An arginine on a strand of the Htaa protein was our landmark, its long, charged side chain sharing a binding site with valines, a proline and exposed backbone. Our starting design was a 63-residue minibinder that laid two helices across this site.

The target sequence: MQLAVSKQDFGGDNRSWLGSAHGVEGARTVTLDGTKFAAFKKNGTIPSGIPLKEADGKFEPVTDNGDKLAGFLLTAQEFKESAGDVVAPMLERGRVRVSRLPSGAHDVTALTTPNPLFVLVKKGSGR

The starting binder: SEEDEEEEYELFEAIIHFWDMFQELKAYMKKNGASEKDIEELEKLFLKVRKKMQKFYIELFDD

Structure prediction before any mutation:
């Protein structure tokens, strides 16, 4: 089952935004508000790395500098046409390469209230 | 390089550990009756240090 394998060895392209394994094992299971992800949806899926905030017990994309970052969507998710909510893992702490977040992701380095559990970098030492 | 990535990772972990240590201190202070004012003042100081650690990290490894 090596295909489910080390993101840092092959999955760099899918999860190149993920700058460490820190926090991955302890990622939080959350409910996504599926009605809020249209901007990221392509062929029925949304990519990992979407920055998330909590709203009314569910999670949705960060869209405003006043939002409080809760974490990042850890895995790509498939949305069926009739499904409104999706259960997914959210990274709650770690190192994130913001230059590699999915297209349309809010610039989380500009948030008014940063989350100290994340070290946000453009690229890191990988140049 | 492999050496730079290892050093970067070590500093990243130190930054996170620093913040975790503050959360433990904050919990201890609350348990022992410290005022909310004293805790808020300390948190502002820890946040200032955390911001400086982030700046140092970026200067060394991101630009």

All structures and outcomes here were computed, and none was checked by experiment.

That arginine was Arg95. To keep the chains apart, remember that Ser20, His22 and everything numbered above 90 belonged to the target, and all other residues named here to the binder. Each candidate was made from the incumbent, the best design so far, and compared with it.

## D62A

We began in the binder's tail, where Asp62 rested against target Val121 and Lys122 and hydrogen-bonded to the backbone from Lys122 to Gly124. The D62A candidate's predicted binding was weaker than the starting design's. No reliable pose emerged, but alanine's side chain cannot hydrogen-bond, so the tail may have lost its hold.

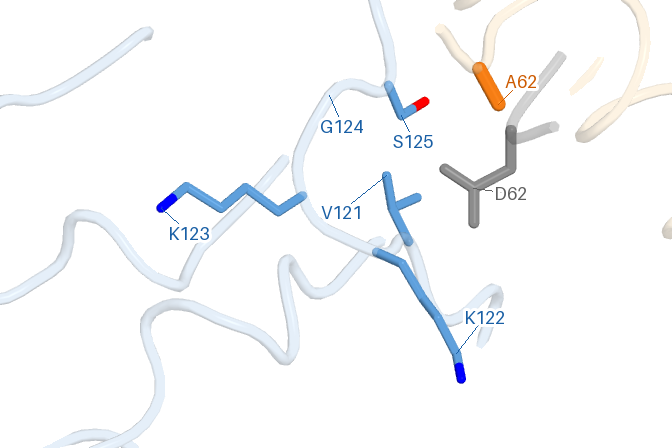
D62A beside target Val121 through Ser125, with the old side chain gray, the new one orange and target residues blue. These views use one predicted model apiece and draw its polar contacts as dashes; the text follows the consensus of the predictions, so the two can differ.

## Q54N, I58N and D62A

Here D62A came with Q54N and I58N. Gln54 had hydrogen-bonded to the target's Leu120 backbone, while Ile58 grazed Leu120 and Val121. Predicted affinity was roughly maintained, and the incumbent stayed. Asn54 kept its bond, Asn58 bonded to the backbone of Leu120 and Lys122, and binder Asp63 gained a salt bridge with Arg100. These contacts may have offset the loss of Asp62.

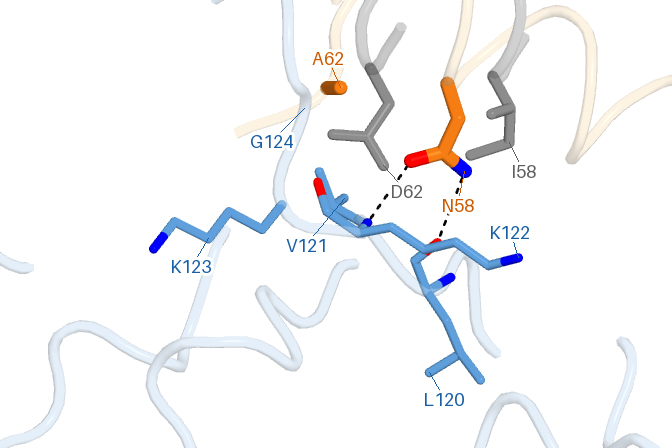
D62A and I58N beside target Leu120 through Gly124.

## I16M

In the first helix, Ile16 lay against target His22 and Leu117. Following I16M, the binder was expected to bind more tightly, and it became the incumbent. Methionine kept both partners and added Arg93, probably because its longer, unbranched side chain could reach farther while remaining nonpolar.

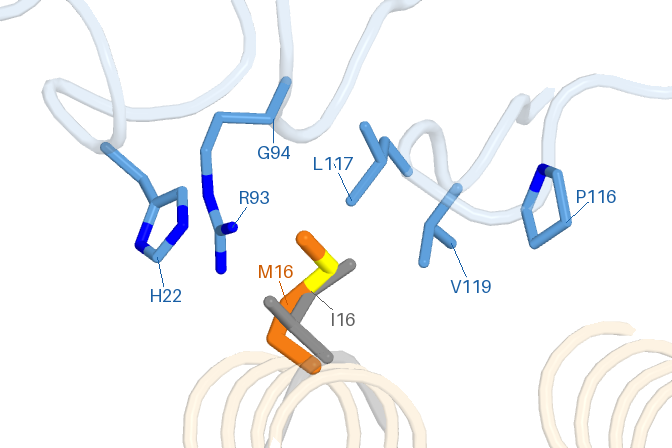
I16M with target residues including His22, Arg93 and Leu117.

## F12Y

F12Y added a hydroxyl to a ring nestled among target His22, Gly94, Arg95 and Val119. The prediction for affinity was a decline from the incumbent. Tyrosine kept those neighbours and hydrogen-bonded to His22, but binder Ile15 lost contact with Val119. Perhaps accommodating the hydroxyl in this setting cost more in packing than the bond repaid.

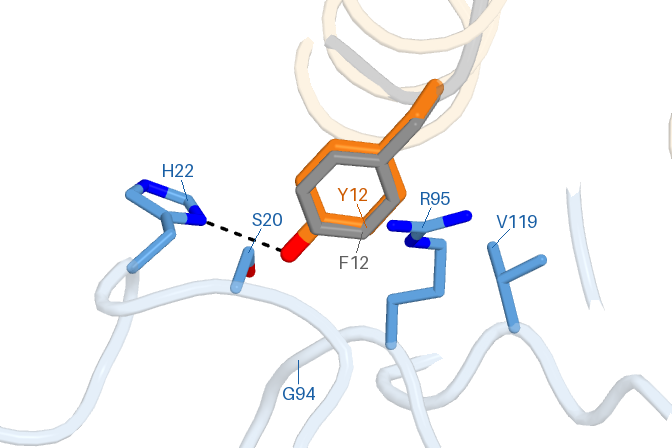
F12Y among target Ser20, His22, Gly94, Arg95 and Val119.

## Y9D, F12Y and Q54N

F12Y returned with Y9D and Q54N. Tyr9 had only brushed target Ser20 and Arg95, and Gln54 held the Leu120 backbone. Upon these mutations, the complex was predicted to form more readily, and all three were carried forward.

Asp9 made a salt bridge with Arg95, Tyr12 now hydrogen-bonded to Ser20, and Asn54 gave up the backbone bond. Since F12Y alone had hurt, the new charge pair was a plausible explanation, though no candidate isolated it.

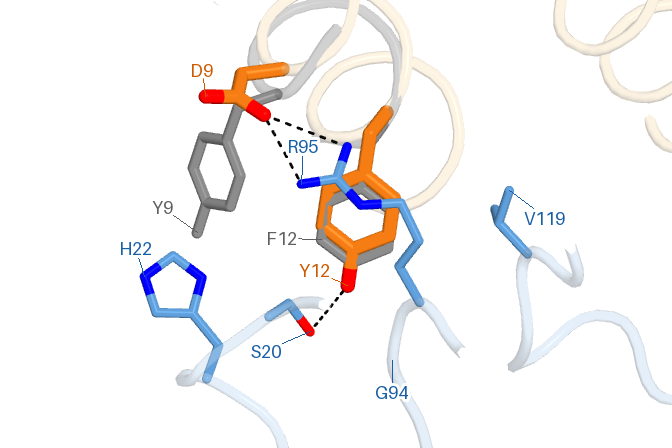
F12Y and Y9D with target Ser20, His22, Gly94, Arg95 and Val119.

## R50H

From the second helix, Arg50 leaned on target Pro116 and hydrogen-bonded to the backbone of Pro116 and Phe118. The R50H candidate's modelled binding was far weaker than the incumbent's. Histidine still touched Pro116 but bonded only to Phe118, and binder Phe61 lost its backbone bond with Ser125. The shorter ring probably could not bridge backbone carbonyls as arginine's broad guanidinium group could.

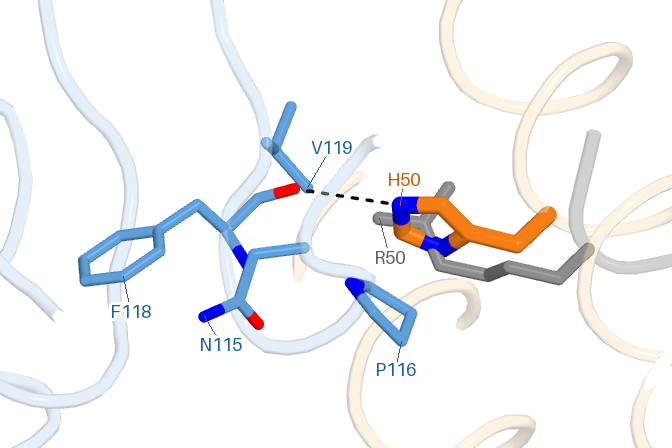
R50H beside target Asn115, Pro116, Phe118 and Val119.

## E13G and K51M

Glu13 had hydrogen-bonded to target His22, and Lys51 had skimmed Pro114. After E13G and K51M, computed affinity decreased. Met51 settled against Pro114 and Pro116, but Gly13 made no lasting contact, and binder Trp19 lost Leu117. The missing bond, or glycine's tendency to loosen helices, may have outweighed the added packing.

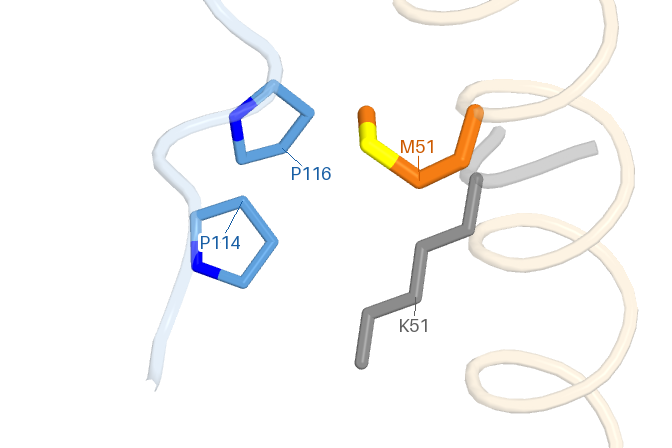
K51M beside target Pro114 and Pro116.

## E8W and Y12R

Glu8 lay along target Gly124 and hydrogen-bonded to Ser125, while Tyr12 sat among Ser20, Gly94, Arg95 and Val119. Following E8W and Y12R, the binder was predicted to hold the target far less tightly. It could not be placed with confidence. A positive charge beside Arg95 could have been costly, as could a bulky ring in place of Glu8.

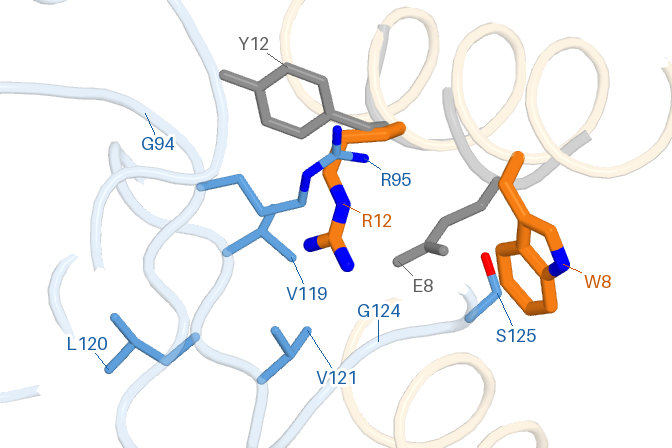
Y12R and E8W laid onto the earlier design's pose, near target Gly94, Arg95, Val119 and Ser125.

## E5A, H17R and R50T

R50T changed the arginine bonded to target Pro116 and Phe118. It came with E5A, at a residue grazing Ser125 and Gly126, and H17R, at one with no regular partner. The verdict was a steep decline in predicted affinity. Ala5 met Arg127 and Arg17 stayed unengaged. Thr50 touched Pro116 without the backbone bonds, while binder Met16 lost Leu117 and Trp19 lost Pro116. Threonine's short reach was the likeliest cause.

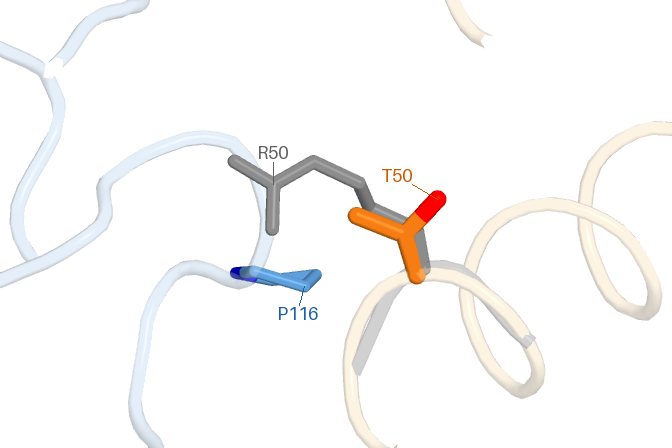
R50T beside target Pro116, with the old binder laid onto the new pose.

## E5A and R50K

E5A, at the fringe of the interface, was next paired with R50K, which put lysine opposite the same target backbone. Upon these mutations, the modelled complex formed far less readily. There was no dependable pose to inspect, but the result suggested that positive charge alone could not replace arginine's hydrogen-bonding geometry, although E5A may have contributed.

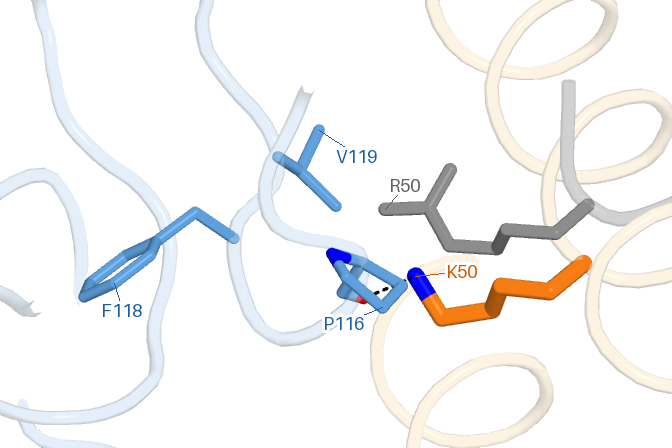
R50K with target Pro116, Phe118 and Val119.

## E13N, K51L and Y57M

Tyr57 hydrogen-bonded to target Arg95 and covered Val119 and Val121; Glu13 bonded to His22, and Lys51 just reached Pro114. With E13N, K51L and Y57M, predicted binding was much weaker than the incumbent's. The new contacts were uncertain. Methionine offers neither tyrosine's flat ring nor its hydroxyl, which may explain part of the loss.

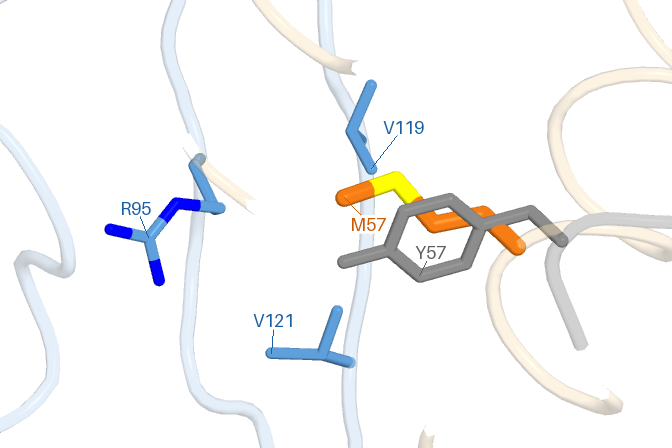
Y57M with target Arg95, Val119 and Val121.

## K30E and D63N

Lys30 had no persistent target contact, and the terminal Asp63 only brushed Arg127. Following K30E and D63N, predicted affinity increased, and this candidate became the incumbent.

Glu30 remained out of contact and Asn63 scarcely reached Lys123, so their own contacts did not explain the gain. Elsewhere, binder Asp9 added a salt bridge with Arg127 and Tyr12 a hydrogen bond to His22, while Glu8 and Phe61 lost their bonds with Ser125. The benefit may have been indirect.

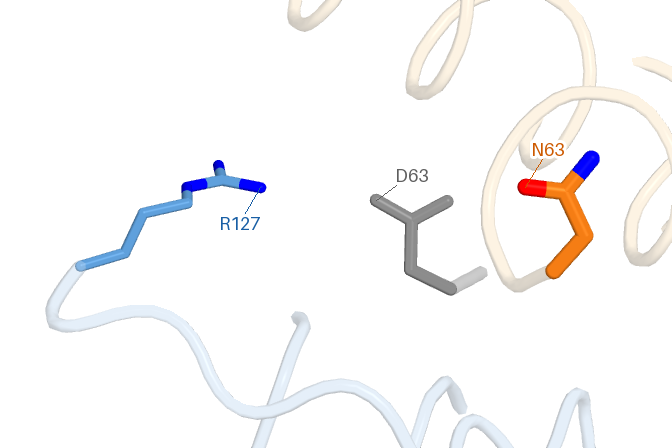
D63N beside target Arg127.

## I15F, D20Q and I58V

Binder Asp20 formed a salt bridge with target Arg93, while Ile15 and Ile58 lightly touched Val119 and Leu120, respectively. Following I15F, D20Q and I58V, the binder was expected to bind far less tightly. No convincing arrangement was found. Neutral glutamine would forfeit the charge pair, and phenylalanine might crowd Val119, but these effects could not be separated.

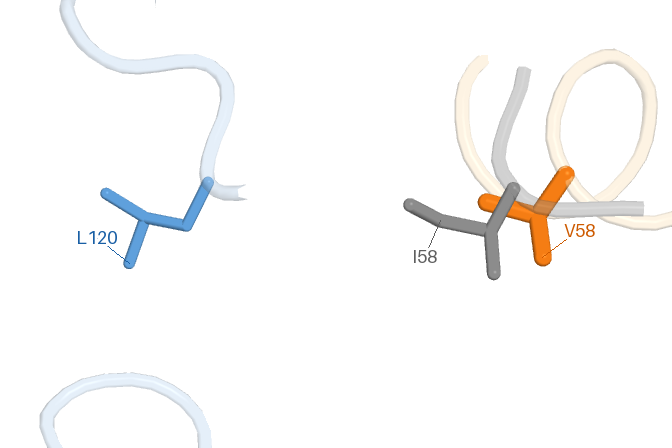
I58V laid onto the earlier design's pose, beside target Leu120.

## M16T, Y57I and D62W

Met16 lay against target Arg93 and Leu117, Tyr57 engaged Arg95 and the valines, and Asp62 bonded to the backbone of Lys122 and Lys123. For M16T, Y57I and D62W together, the forecast was a large decline in affinity. The pose was unresolved. Shortening side chains over the nonpolar patch while removing the tail's carboxylate probably disturbed too much at once.

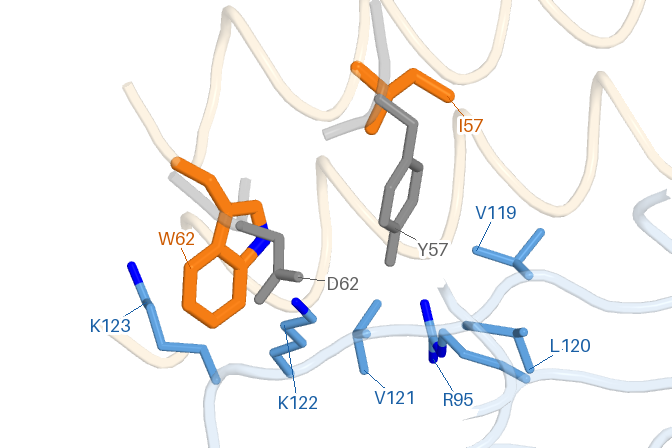
D62W and Y57I laid onto the earlier design's pose, with target Arg95 and Val119 through Lys123.

## F46A, R50Q and D62A

Phe46 had no stable contact with the target, whereas Arg50 and Asp62 both held its backbone. Upon F46A, R50Q and D62A, the complex was computed to form much less readily. Without a trustworthy structure, we could only infer that the backbone bonds suffered; removing Phe46 might also have unsettled the binder's own fold.

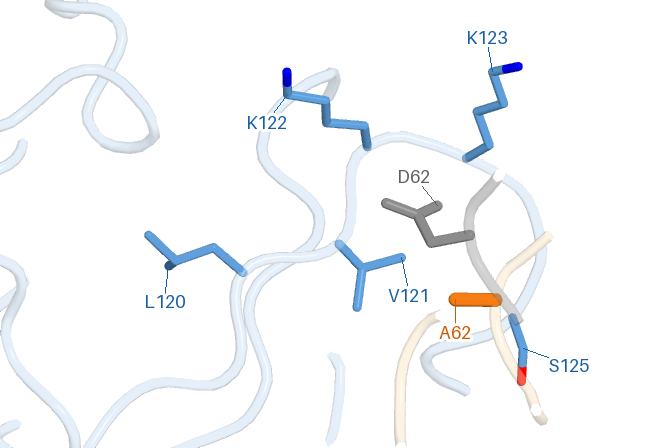
D62A with target Leu120 through Lys123, and Ser125.

## R50N and D62A

R50N and D62A changed the same backbone-binding residues with Phe46 left in place. This candidate's predicted binding was far weaker than the incumbent's. It too lacked a clear pose. Asparagine was probably too short to stand in for arginine, and alanine offered the tail no substitute bonds.

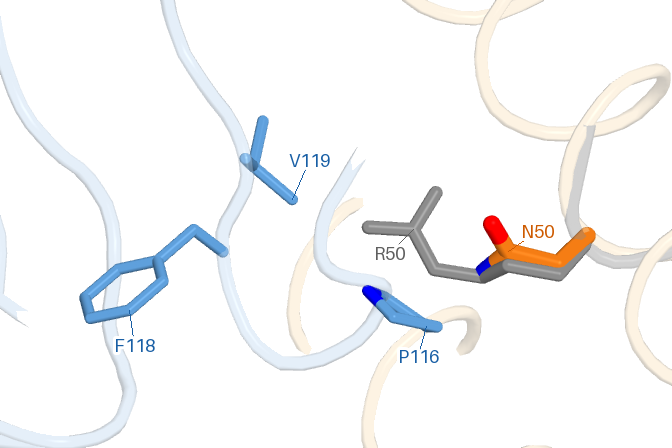
R50N laid onto the earlier design's pose, with target Pro116, Phe118 and Val119.

## M16E and D62A

M16E placed a carboxylate where methionine met target Arg93 and Leu117, and D62A removed one from beside Lys122 and Lys123. Modelled affinity decreased sharply. Glu16 touched His22 and formed a salt bridge with Arg93 but left Leu117, and Ala62 held nothing steadily. Binder Tyr12 lost its bonds to Ser20 and His22, while Arg50 gained a bond to the Leu117 backbone but came near the like-charged Arg93. The new salt bridge apparently could not cover these costs.

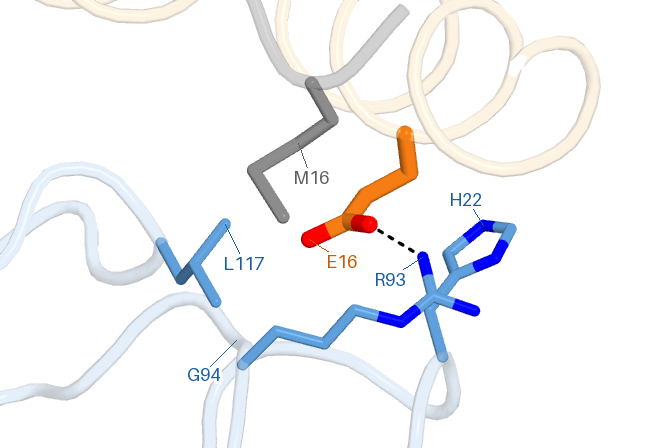
M16E among target His22, Arg93, Gly94 and Leu117.

## What this target wanted

The best design overall came from the K30E and D63N candidate, which also carried Y9D, F12Y, I16M and Q54N. It was predicted to bind far better than the starting design, with a confidently modelled interface.

Its sequence: SEEDEEEEDELYEAIMHFWDMFQELKAYMEKNGASEKDIEELEKLFLKVRKKMNKFYIELFDN

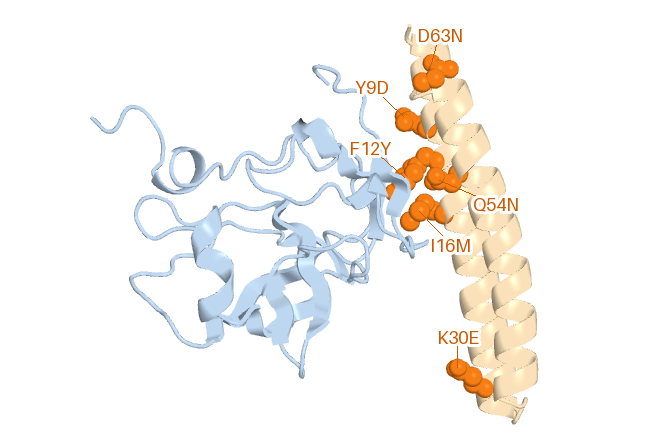
The whole final complex, with the target pale blue, the binder pale orange and side chains that differ from the start as orange spheres.

The predictions favored nonpolar packing bordered by acidic residues. On the binder's first helix, that meant an aromatic ring at position 12 against target Gly94, Arg95 and Val119, a flexible methionine at 16 spanning Arg93 and Leu117, and aspartates at 9 and 20 facing the target's arginines. Tyrosine at 12 featured in a gain only alongside other mutations. Binder Trp19 and Leu47 covered Pro116, though neither was varied.

On the second helix and tail, the predictions favored arginine at 50 for the backbone of Pro116 and Phe118, tyrosine at 57 for Arg95 and the valines, and aspartate at 62 for the backbone of Lys122 and Lys123.

The clearest thing to avoid was replacing Arg50: every candidate that did so fared far worse in the models. Removing Asp62 was tolerated only in a candidate that gained other polar contacts nearby. With less certainty, because the mutations came in groups, the predictions also argued against arginine at 12, glycine at 13, a short or charged side chain at 16, and giving up either the charge at 20 or the tyrosine at 57.